The target is FrlR, a DNA-binding transcriptional regulator from Streptomyces, possibly represented here by a single domain: MSDDDSFEVLYEYVRIADLVAADIASGRLPLGARLPGEQELADLHGVSVSTSRRVRRELVRRGLVRALPAKGTFVIRTSPVDPGHDEAPPPSP

The starting design was a 63-residue minibinder: PSREDVVEVLAESFKEQGDPMDDETKEIMYEIYMHIMKNMGLSEDEARKEFERYYRKWAEANQ

Predicted structure:
Amino acid sequence: MSDDDSFEVLYEYVRIADLVAADIASGRLPLGARLPGEQELADLHGVSVSTSRRVRRELVRRGLVRALPAKGTFVIRTSPVDPGHDEAPPPSP
Amino acid sequence: PSREDVVEVLAESFKEQGDPMDDETKEIMYEIYMHIMKNMGLSEDEARKEFERYYRKWAEANQ
């Protein structure tokens, strides 16, 4: 049994998530755009519905989209969650 | 970052998708707007007031 074969298909949902994130960042999917449904996303990328569910969950984890129950999944941010909030350290005399 | 631009971008995005600007679409826009504004630190009351104001302004301009 070879461990090397298990490395070949590790992150396909990450690659698809990166492609969707690039569409969001470029403005091809603007704020409020509706993501394709899980089946449509799977068909577009030639993957299983399980993989398309992982893609959606990964985009949610990145803070780029939000699933609204019974309404769909929508773009809510154009760049990934950023730790660079306002950090103005006040100087103390 | 423009708060008014968010409402306009959302409204134009739904319009381009062919969605009617009915109450259900407005509710979806509202929920997305509230999520964005909470992440920016606005209170729920402030965000609600801003959404109503900007949506009405967009709707009047789109008559």

The site on FrlR combines a loop running from Pro30 to Arg34, a strand surface carrying Arg66, Leu68, Lys71, Phe74 and Val75, and the loop residues Ile76 and Arg77. The starting binder faced it with two helices, the first mainly against the Pro30 loop and the second mainly against the strands.

All structures and binding effects described here were predicted by computer, and none was measured. Each step made one or two substitutions in the best binder so far, called the parent sequence, and was ranked against it.

The first step was Leu10Tyr + Phe14Leu, in helix 1, where Leu10 rested on the target's Leu31 and Phe14 on its Phe74. The pair ranked worse and was dropped. The variant could not be placed reliably on the target. Enlarging one hydrophobic side chain while shrinking its neighbour may have spoiled the fit, though either change could have been responsible.

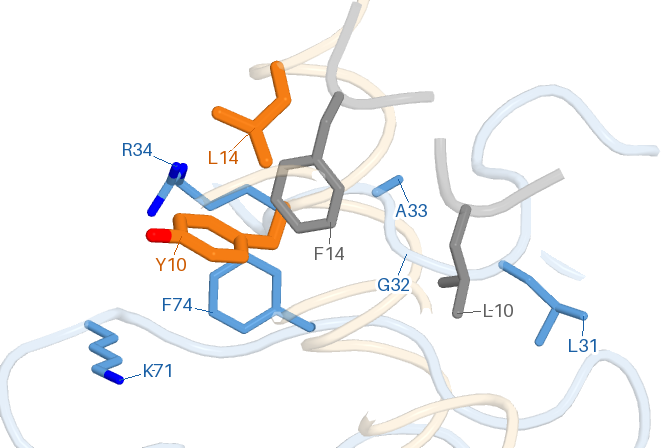
Leu10Tyr + Phe14Leu laid onto the parent's pose, with old side chains in gray, new ones in orange, and target residues including Leu31 and Phe74 in blue. These views use one predicted model apiece and draw its polar contacts as dashes; the description keeps to bonds found in a majority of the models.

Ser13Asn + Glu31Met changed both helices. The binder's Ser13 only grazed the target loop from Pro30 to Ala33, while its Glu31 lay against the target's Leu68. The predicted effect was negative, and no dependable binding arrangement emerged. Asparagine may have been too large so near the loop, but its effect cannot be separated from methionine's.

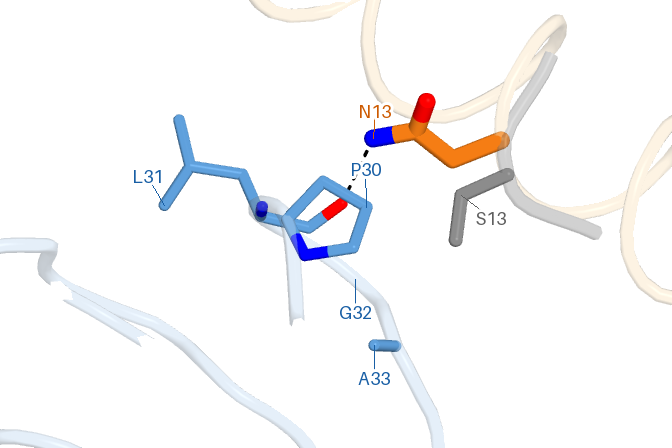
Ser13Asn beside the target's Pro30, Leu31, Gly32 and Ala33.

Val9Glu put a charge where helix 1 touched the target's Leu31. It ranked about the same, so the parent sequence kept valine. Glutamate also leaned on Leu31, perhaps using the nonpolar stem of its side chain while leaving the charged tip in water.

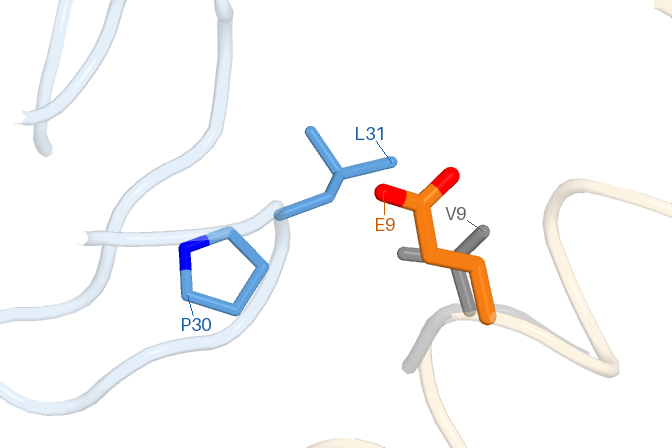
Val9Glu with the target's Pro30 and Leu31.

Next came Gln17Leu + Glu27Arg. In helix 1, Gln17 brushed the target's Gly32, Ala33 and Arg34; in helix 2, Glu27 formed a salt bridge with the target's Lys71. The variant ranked better and became the parent sequence. Leu17 packed against Arg34 and Lys71, while Arg27 found no lasting partner. The binder also shifted: its Val9 and Leu10 left the target's Leu31 for Gly32, Val9 reached Ala33 too, and its Ile28 lost touch with the target's Phe74. Leucine plausibly suited the long carbon stems of arginine and lysine, but neither substitution was tested alone.

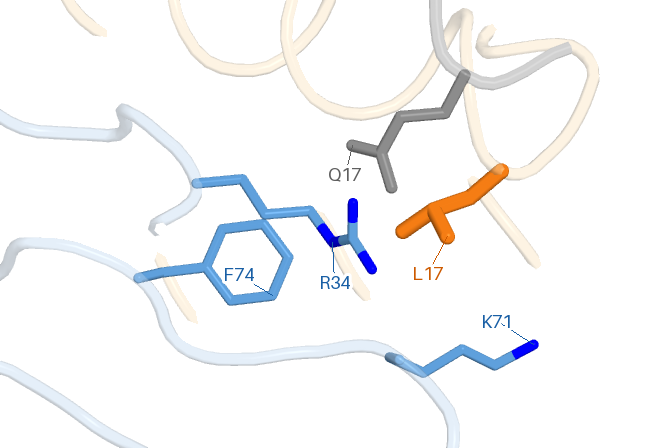
Gln17Leu with the target's Arg34, Lys71 and Phe74, the old binder laid onto the new pose.

Asn39Glu altered a helix 2 residue that hydrogen-bonded to the backbone of the target's Ile76 and both bonded to and rested on its Arg77. This substitution was expected to hurt. Glutamate formed a salt bridge with Arg77 but lost the backbone bond. Asparagine's amide can donate a hydrogen bond as well as accept one, and an exposed charge pair was probably a poor trade for that.

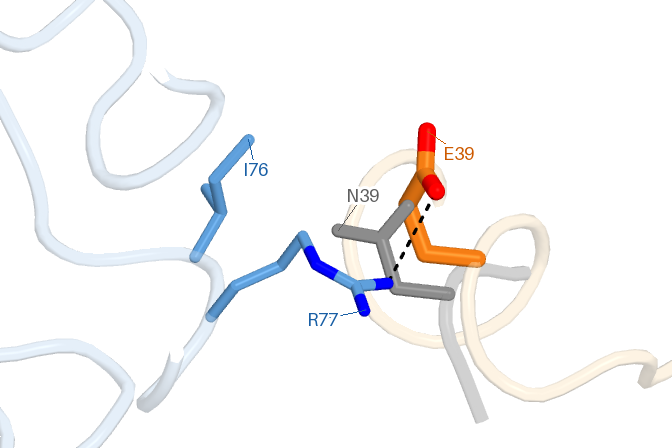
Asn39Glu next to the target's Ile76 and Arg77.

Leu10Glu replaced the helix 1 leucine lying over the target's Gly32. It ranked far worse, leaving no credible model of the complex. Glycine has no side chain, so a residue packed there sits close to the backbone, where a carboxylate would probably lose its water without gaining a compensating charge.

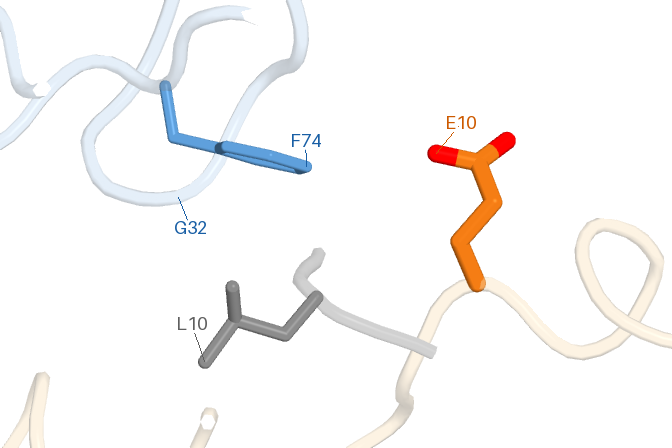
Leu10Glu laid onto the parent's pose, near the target's Gly32 and Phe74.

Ile32Val removed a carbon from a helix 2 side chain that touched the target's Leu68 and Phe74. The predicted effect was negative. Valine kept Phe74 but no longer reached Leu68, suggesting that isoleucine's extra length was needed to span this hydrophobic patch.

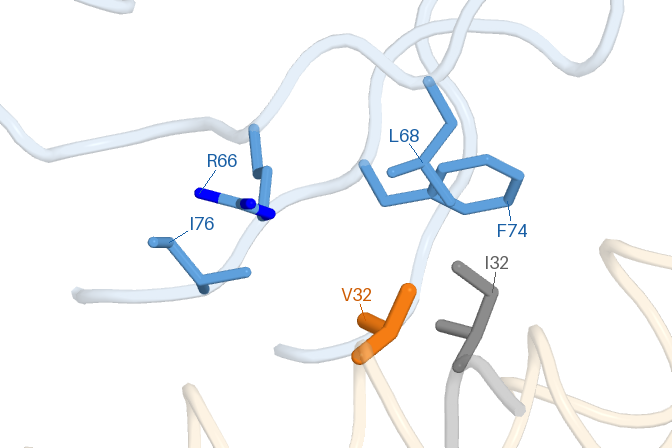
Ile32Val among the target's Arg66, Leu68, Phe74 and Ile76.

Glu16Trp + Ile36Tyr introduced a large aromatic residue into each helix. Glu16 had a salt bridge to the target's Arg34, and Ile36 sat against the target's Leu31 and Ile76. Together they were expected to hurt badly, and the binder's position became uncertain. Losing the charge pair, crowding the space around position 36, or both could account for that.

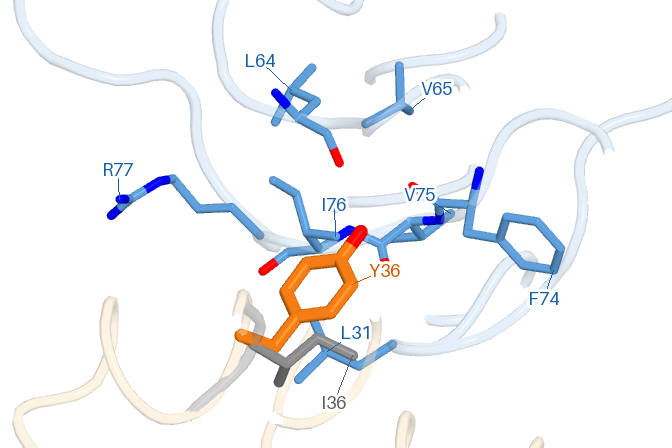
Ile36Tyr laid onto the parent's pose, among target residues including Leu31, Phe74 and Ile76.

In Leu10Ile + Ile32Met, both positions stayed hydrophobic. The binder's Leu10 covered the target's Gly32, and its Ile32 spanned the target's Leu68 and Phe74. The result ranked worse. Both new residues kept those partners, but the binder's His35 lost its hydrogen bond to the target's Arg66. A change in side-chain shape may have disturbed the neighbouring fit, although which substitution mattered is unclear.

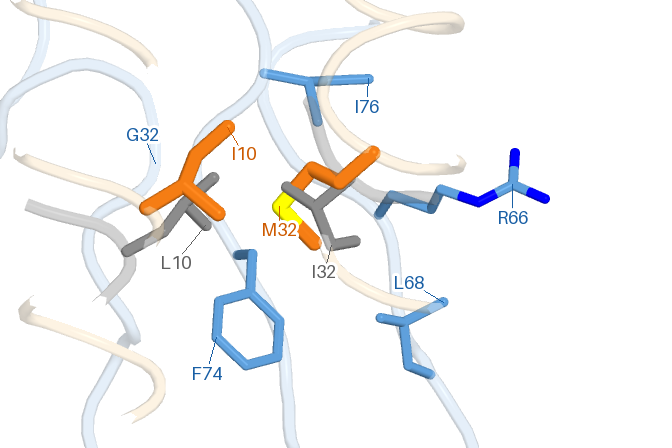
Leu10Ile + Ile32Met with target residues including Gly32, Arg66, Leu68 and Phe74.

Ser13Ile changed a serine that by now hydrogen-bonded to the target backbone at Gly32 and Arg34 and touched Phe74. The predicted effect was strongly negative, with no trustworthy placement of the binder. Isoleucine has no hydroxyl to make those bonds, and its branched bulk probably held the helix off the loop.

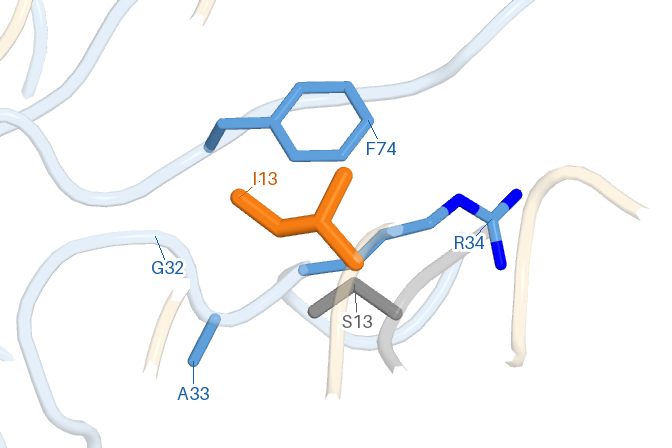
Ser13Ile laid onto the parent's pose, with the target's Gly32, Ala33, Arg34 and Phe74.

His35Ile exchanged a helix 2 histidine that lay against the target's Arg66 and hydrogen-bonded to it. This was expected to help, and it was carried into the parent sequence. Ile35 packed against both Arg66 and the target's Ile76. The binder's Ile32 also reached Arg66 and its Met40 met the target's Leu31, although its Leu17 slipped off the target's Arg34. Closer nonpolar packing seems to have outweighed the lost hydrogen bond.

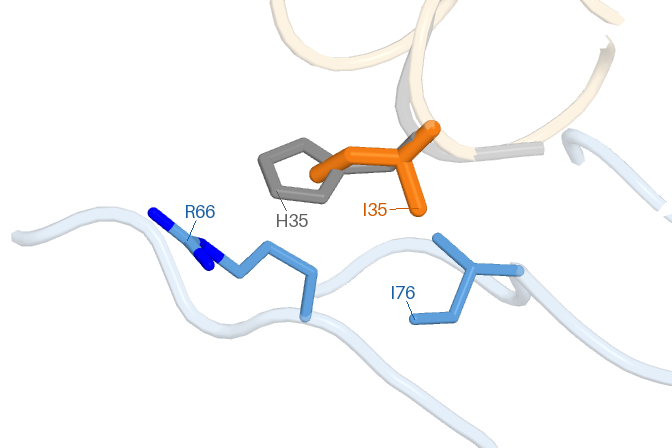
His35Ile beside the target's Arg66 and Ile76.

Glu31Tyr + Ile35Tyr followed, a turn apart on helix 2. Glu31 was salt-bridged to the target's Arg66, and Ile35 touched that arginine and Ile76. The pair ranked worse. Both tyrosines hydrogen-bonded to Arg66; Tyr31 also met the target's Leu68 and Pro90, while Tyr35 kept isoleucine's partners and added Pro89 and Pro90. These gains may not have repaid the loss of the salt bridge and of the packing recently acquired by the binder's Ile32 and Met40.

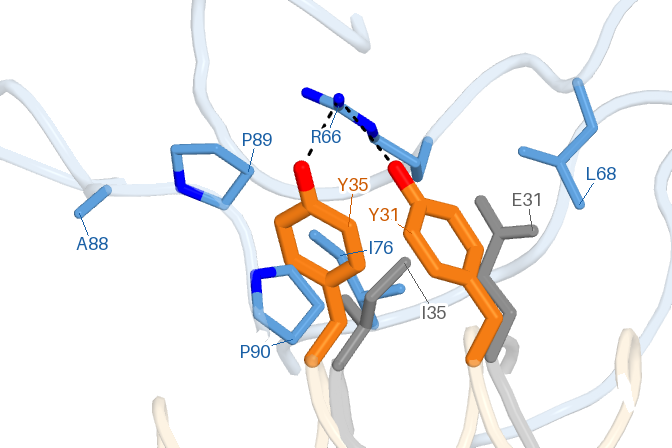
Glu31Tyr + Ile35Tyr with target residues including Arg66, Leu68, Ile76 and Pro90, the old binder laid onto the new pose.

Val9Phe enlarged a side chain that now nestled against the target's Pro30, Gly32 and Ala33. The predicted effect was large and negative. Phenylalanine retained only Pro30, and farther along helix 1, Ser13 lost the target's Phe74 while Leu17 traded the target's Lys71 for Arg34. The ring was probably too big to let the helix sit flush with the loop.

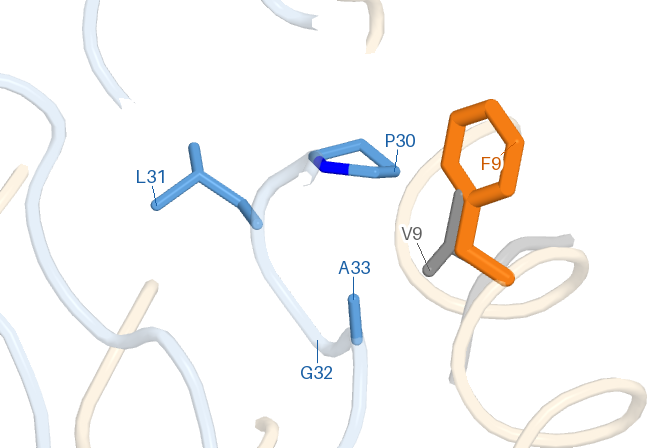
Val9Phe against the target loop from Pro30 to Ala33.

Ser13Asp + Glu16Trp altered the serine bonded to the target backbone at Gly32 and Arg34, along with the glutamate paired with Arg34's side chain. This variant ranked far worse. Asp13 kept the Arg34 backbone bond and touched the target's Ala33 and Phe74, but lost the Gly32 bond; Trp16 made no consistent contact. A charged aspartate cannot donate a hydrogen bond as serine does, which may have compounded the missing salt bridge.

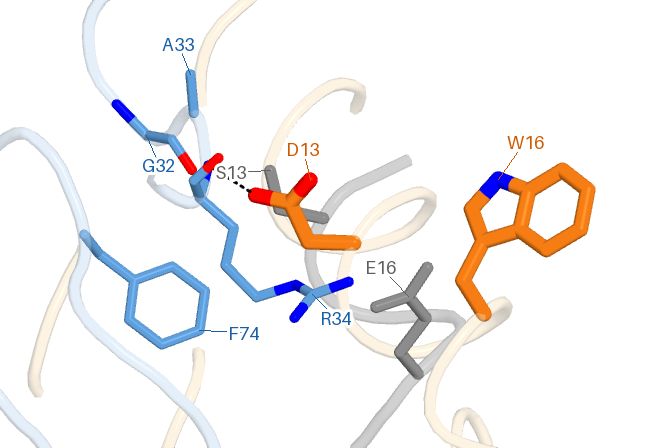
Ser13Asp + Glu16Trp with the target's Gly32, Ala33, Arg34 and Phe74.

In Ile35Phe + Leu42Ile, the first residue had packed against the target's Arg66 and Ile76, while the second sat in a binder loop without a regular target partner. The combination was expected to hurt. Phe35 only skimmed Arg66 and Ile76, Ile42 remained uninvolved, and the binder's Glu31 and Ile32 both lost their hold on Arg66. A poorly fitting ring at position 35 is the likelier cause, though it was not isolated.

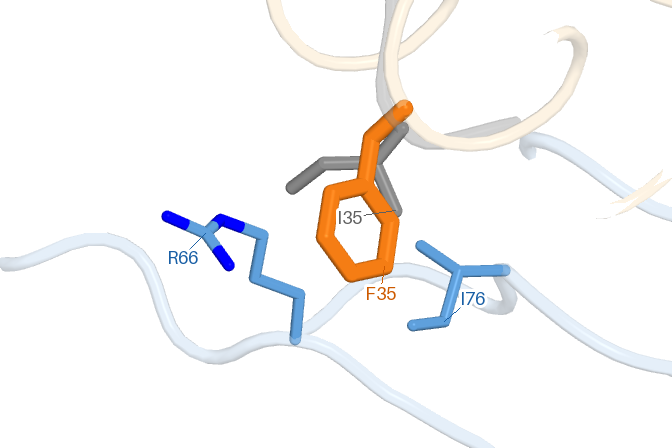
Ile35Phe near the target's Arg66 and Ile76.

Ser13Phe returned to the serine that bonded to the target's loop backbone and touched its Phe74. It ranked far worse, and no convincing bound arrangement was found. As with isoleucine here, the likely problem was added bulk combined with the loss of the hydroxyl.

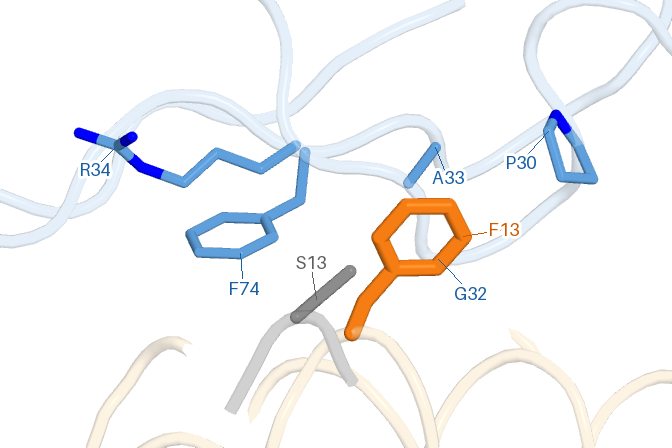
Ser13Phe among target residues including Gly32, Arg34 and Phe74.

Val9Lys placed a long, positively charged side chain where valine met the target's Pro30, Gly32 and Ala33. The predicted effect was negative. Lysine touched the same residues, so the contacts do not explain the result. Glutamate had been tolerated here, but that was before the binder shifted, so the two charges cannot be compared directly.

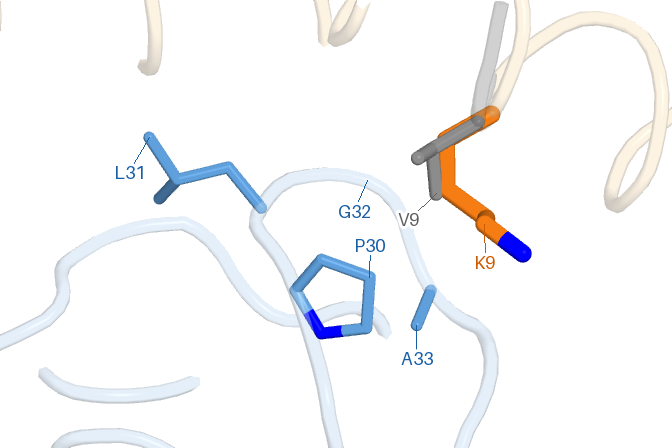
Val9Lys beside the target's Pro30, Leu31, Gly32 and Ala33.

Glu16Ile changed only the helix 1 glutamate paired with the target's Arg34. It ranked worse than the parent sequence. Isoleucine made just glancing contact with the arginine, and although the binder's Asn39 gained a hydrogen bond to the target's Arg77, the salt bridge was apparently worth more.

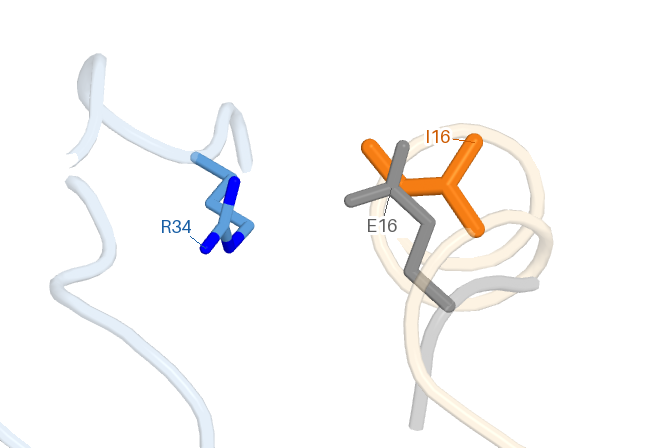
Glu16Ile with the target's Arg34.

Ile28Asn put a polar amide where helix 2 leaned on the target's Lys71. The predicted effect was positive, and the substitution was kept. Asn28 only lightly touched the target's Leu68 and Lys71. Elsewhere, the binder's Leu17 regained the target's Arg34 and its Asn39 bonded to Arg77, while its Met40 left the target's Leu31. Asparagine's own contacts offer little explanation; it may have suited the charged surroundings or let the helices settle differently.

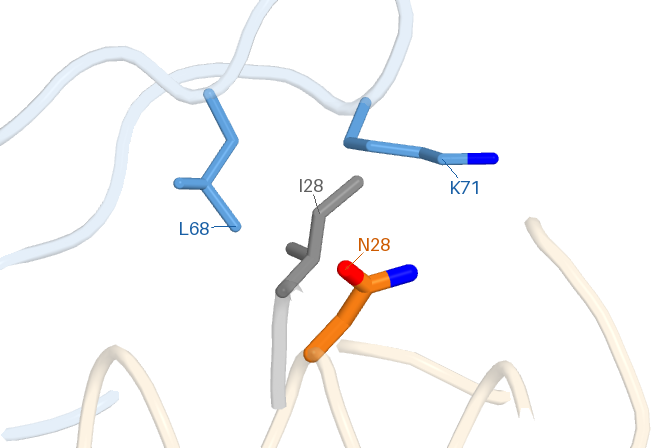
Ile28Asn near the target's Leu68 and Lys71.

The best design overall carried Gln17Leu + Glu27Arg + Ile28Asn + His35Ile. It ranked far better than the start and had a confidently predicted interface. Its sequence was: PSREDVVEVLAESFKELGDPMDDETKRNMYEIYMIIMKNMGLSEDEARKEFERYYRKWAEANQ

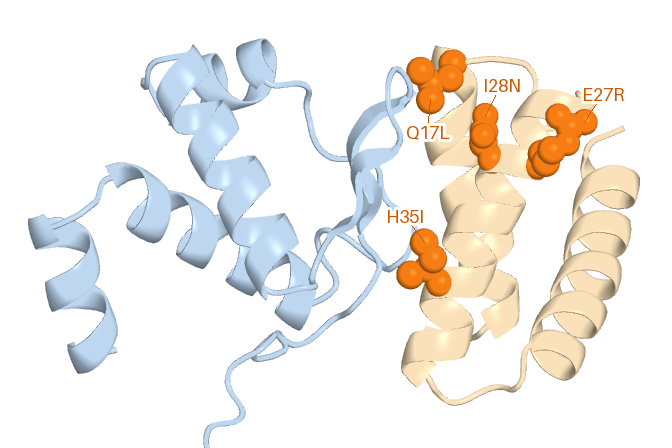
The whole final complex, with the target in pale blue, the binder in pale orange and the side chains that differ from the start as orange spheres.

For a binder to this face of FrlR, the predictions favor a first helix lying close along the target's Pro30 to Arg34 loop. Binder position 13 wants serine, small and able to hydrogen-bond to the loop backbone; every variant that replaced it ranked lower. Around it, the binder's Val6, Val9 and Leu10 supply modestly sized nonpolar side chains, and its Phe14 meets the target's Phe74. Glutamate at position 16 pairs with the target's Arg34, while leucine at 17 lies against that arginine and Lys71.

On the second helix, the predictions favor isoleucines at 32, 35 and 36, which together cover the target's Leu31, Arg66, Leu68, Phe74 and Ile76. Polar residues border them: the binder's Glu24 and Glu31 pair with the target's Lys71 and Arg66 respectively, and its Asn39 bonds to the target's Ile76 backbone and Arg77. At position 28, asparagine is preferred to isoleucine.

The clearest things to avoid in the binder are bulk at 9 or 13, a negative charge at 10, a shorter side chain at 32, and giving up the salt bridge at 16 or the backbone bond at 39. Aromatic rings at 35 and 36 also look unfavorable, although phenylalanine and tyrosine appeared there only alongside other substitutions.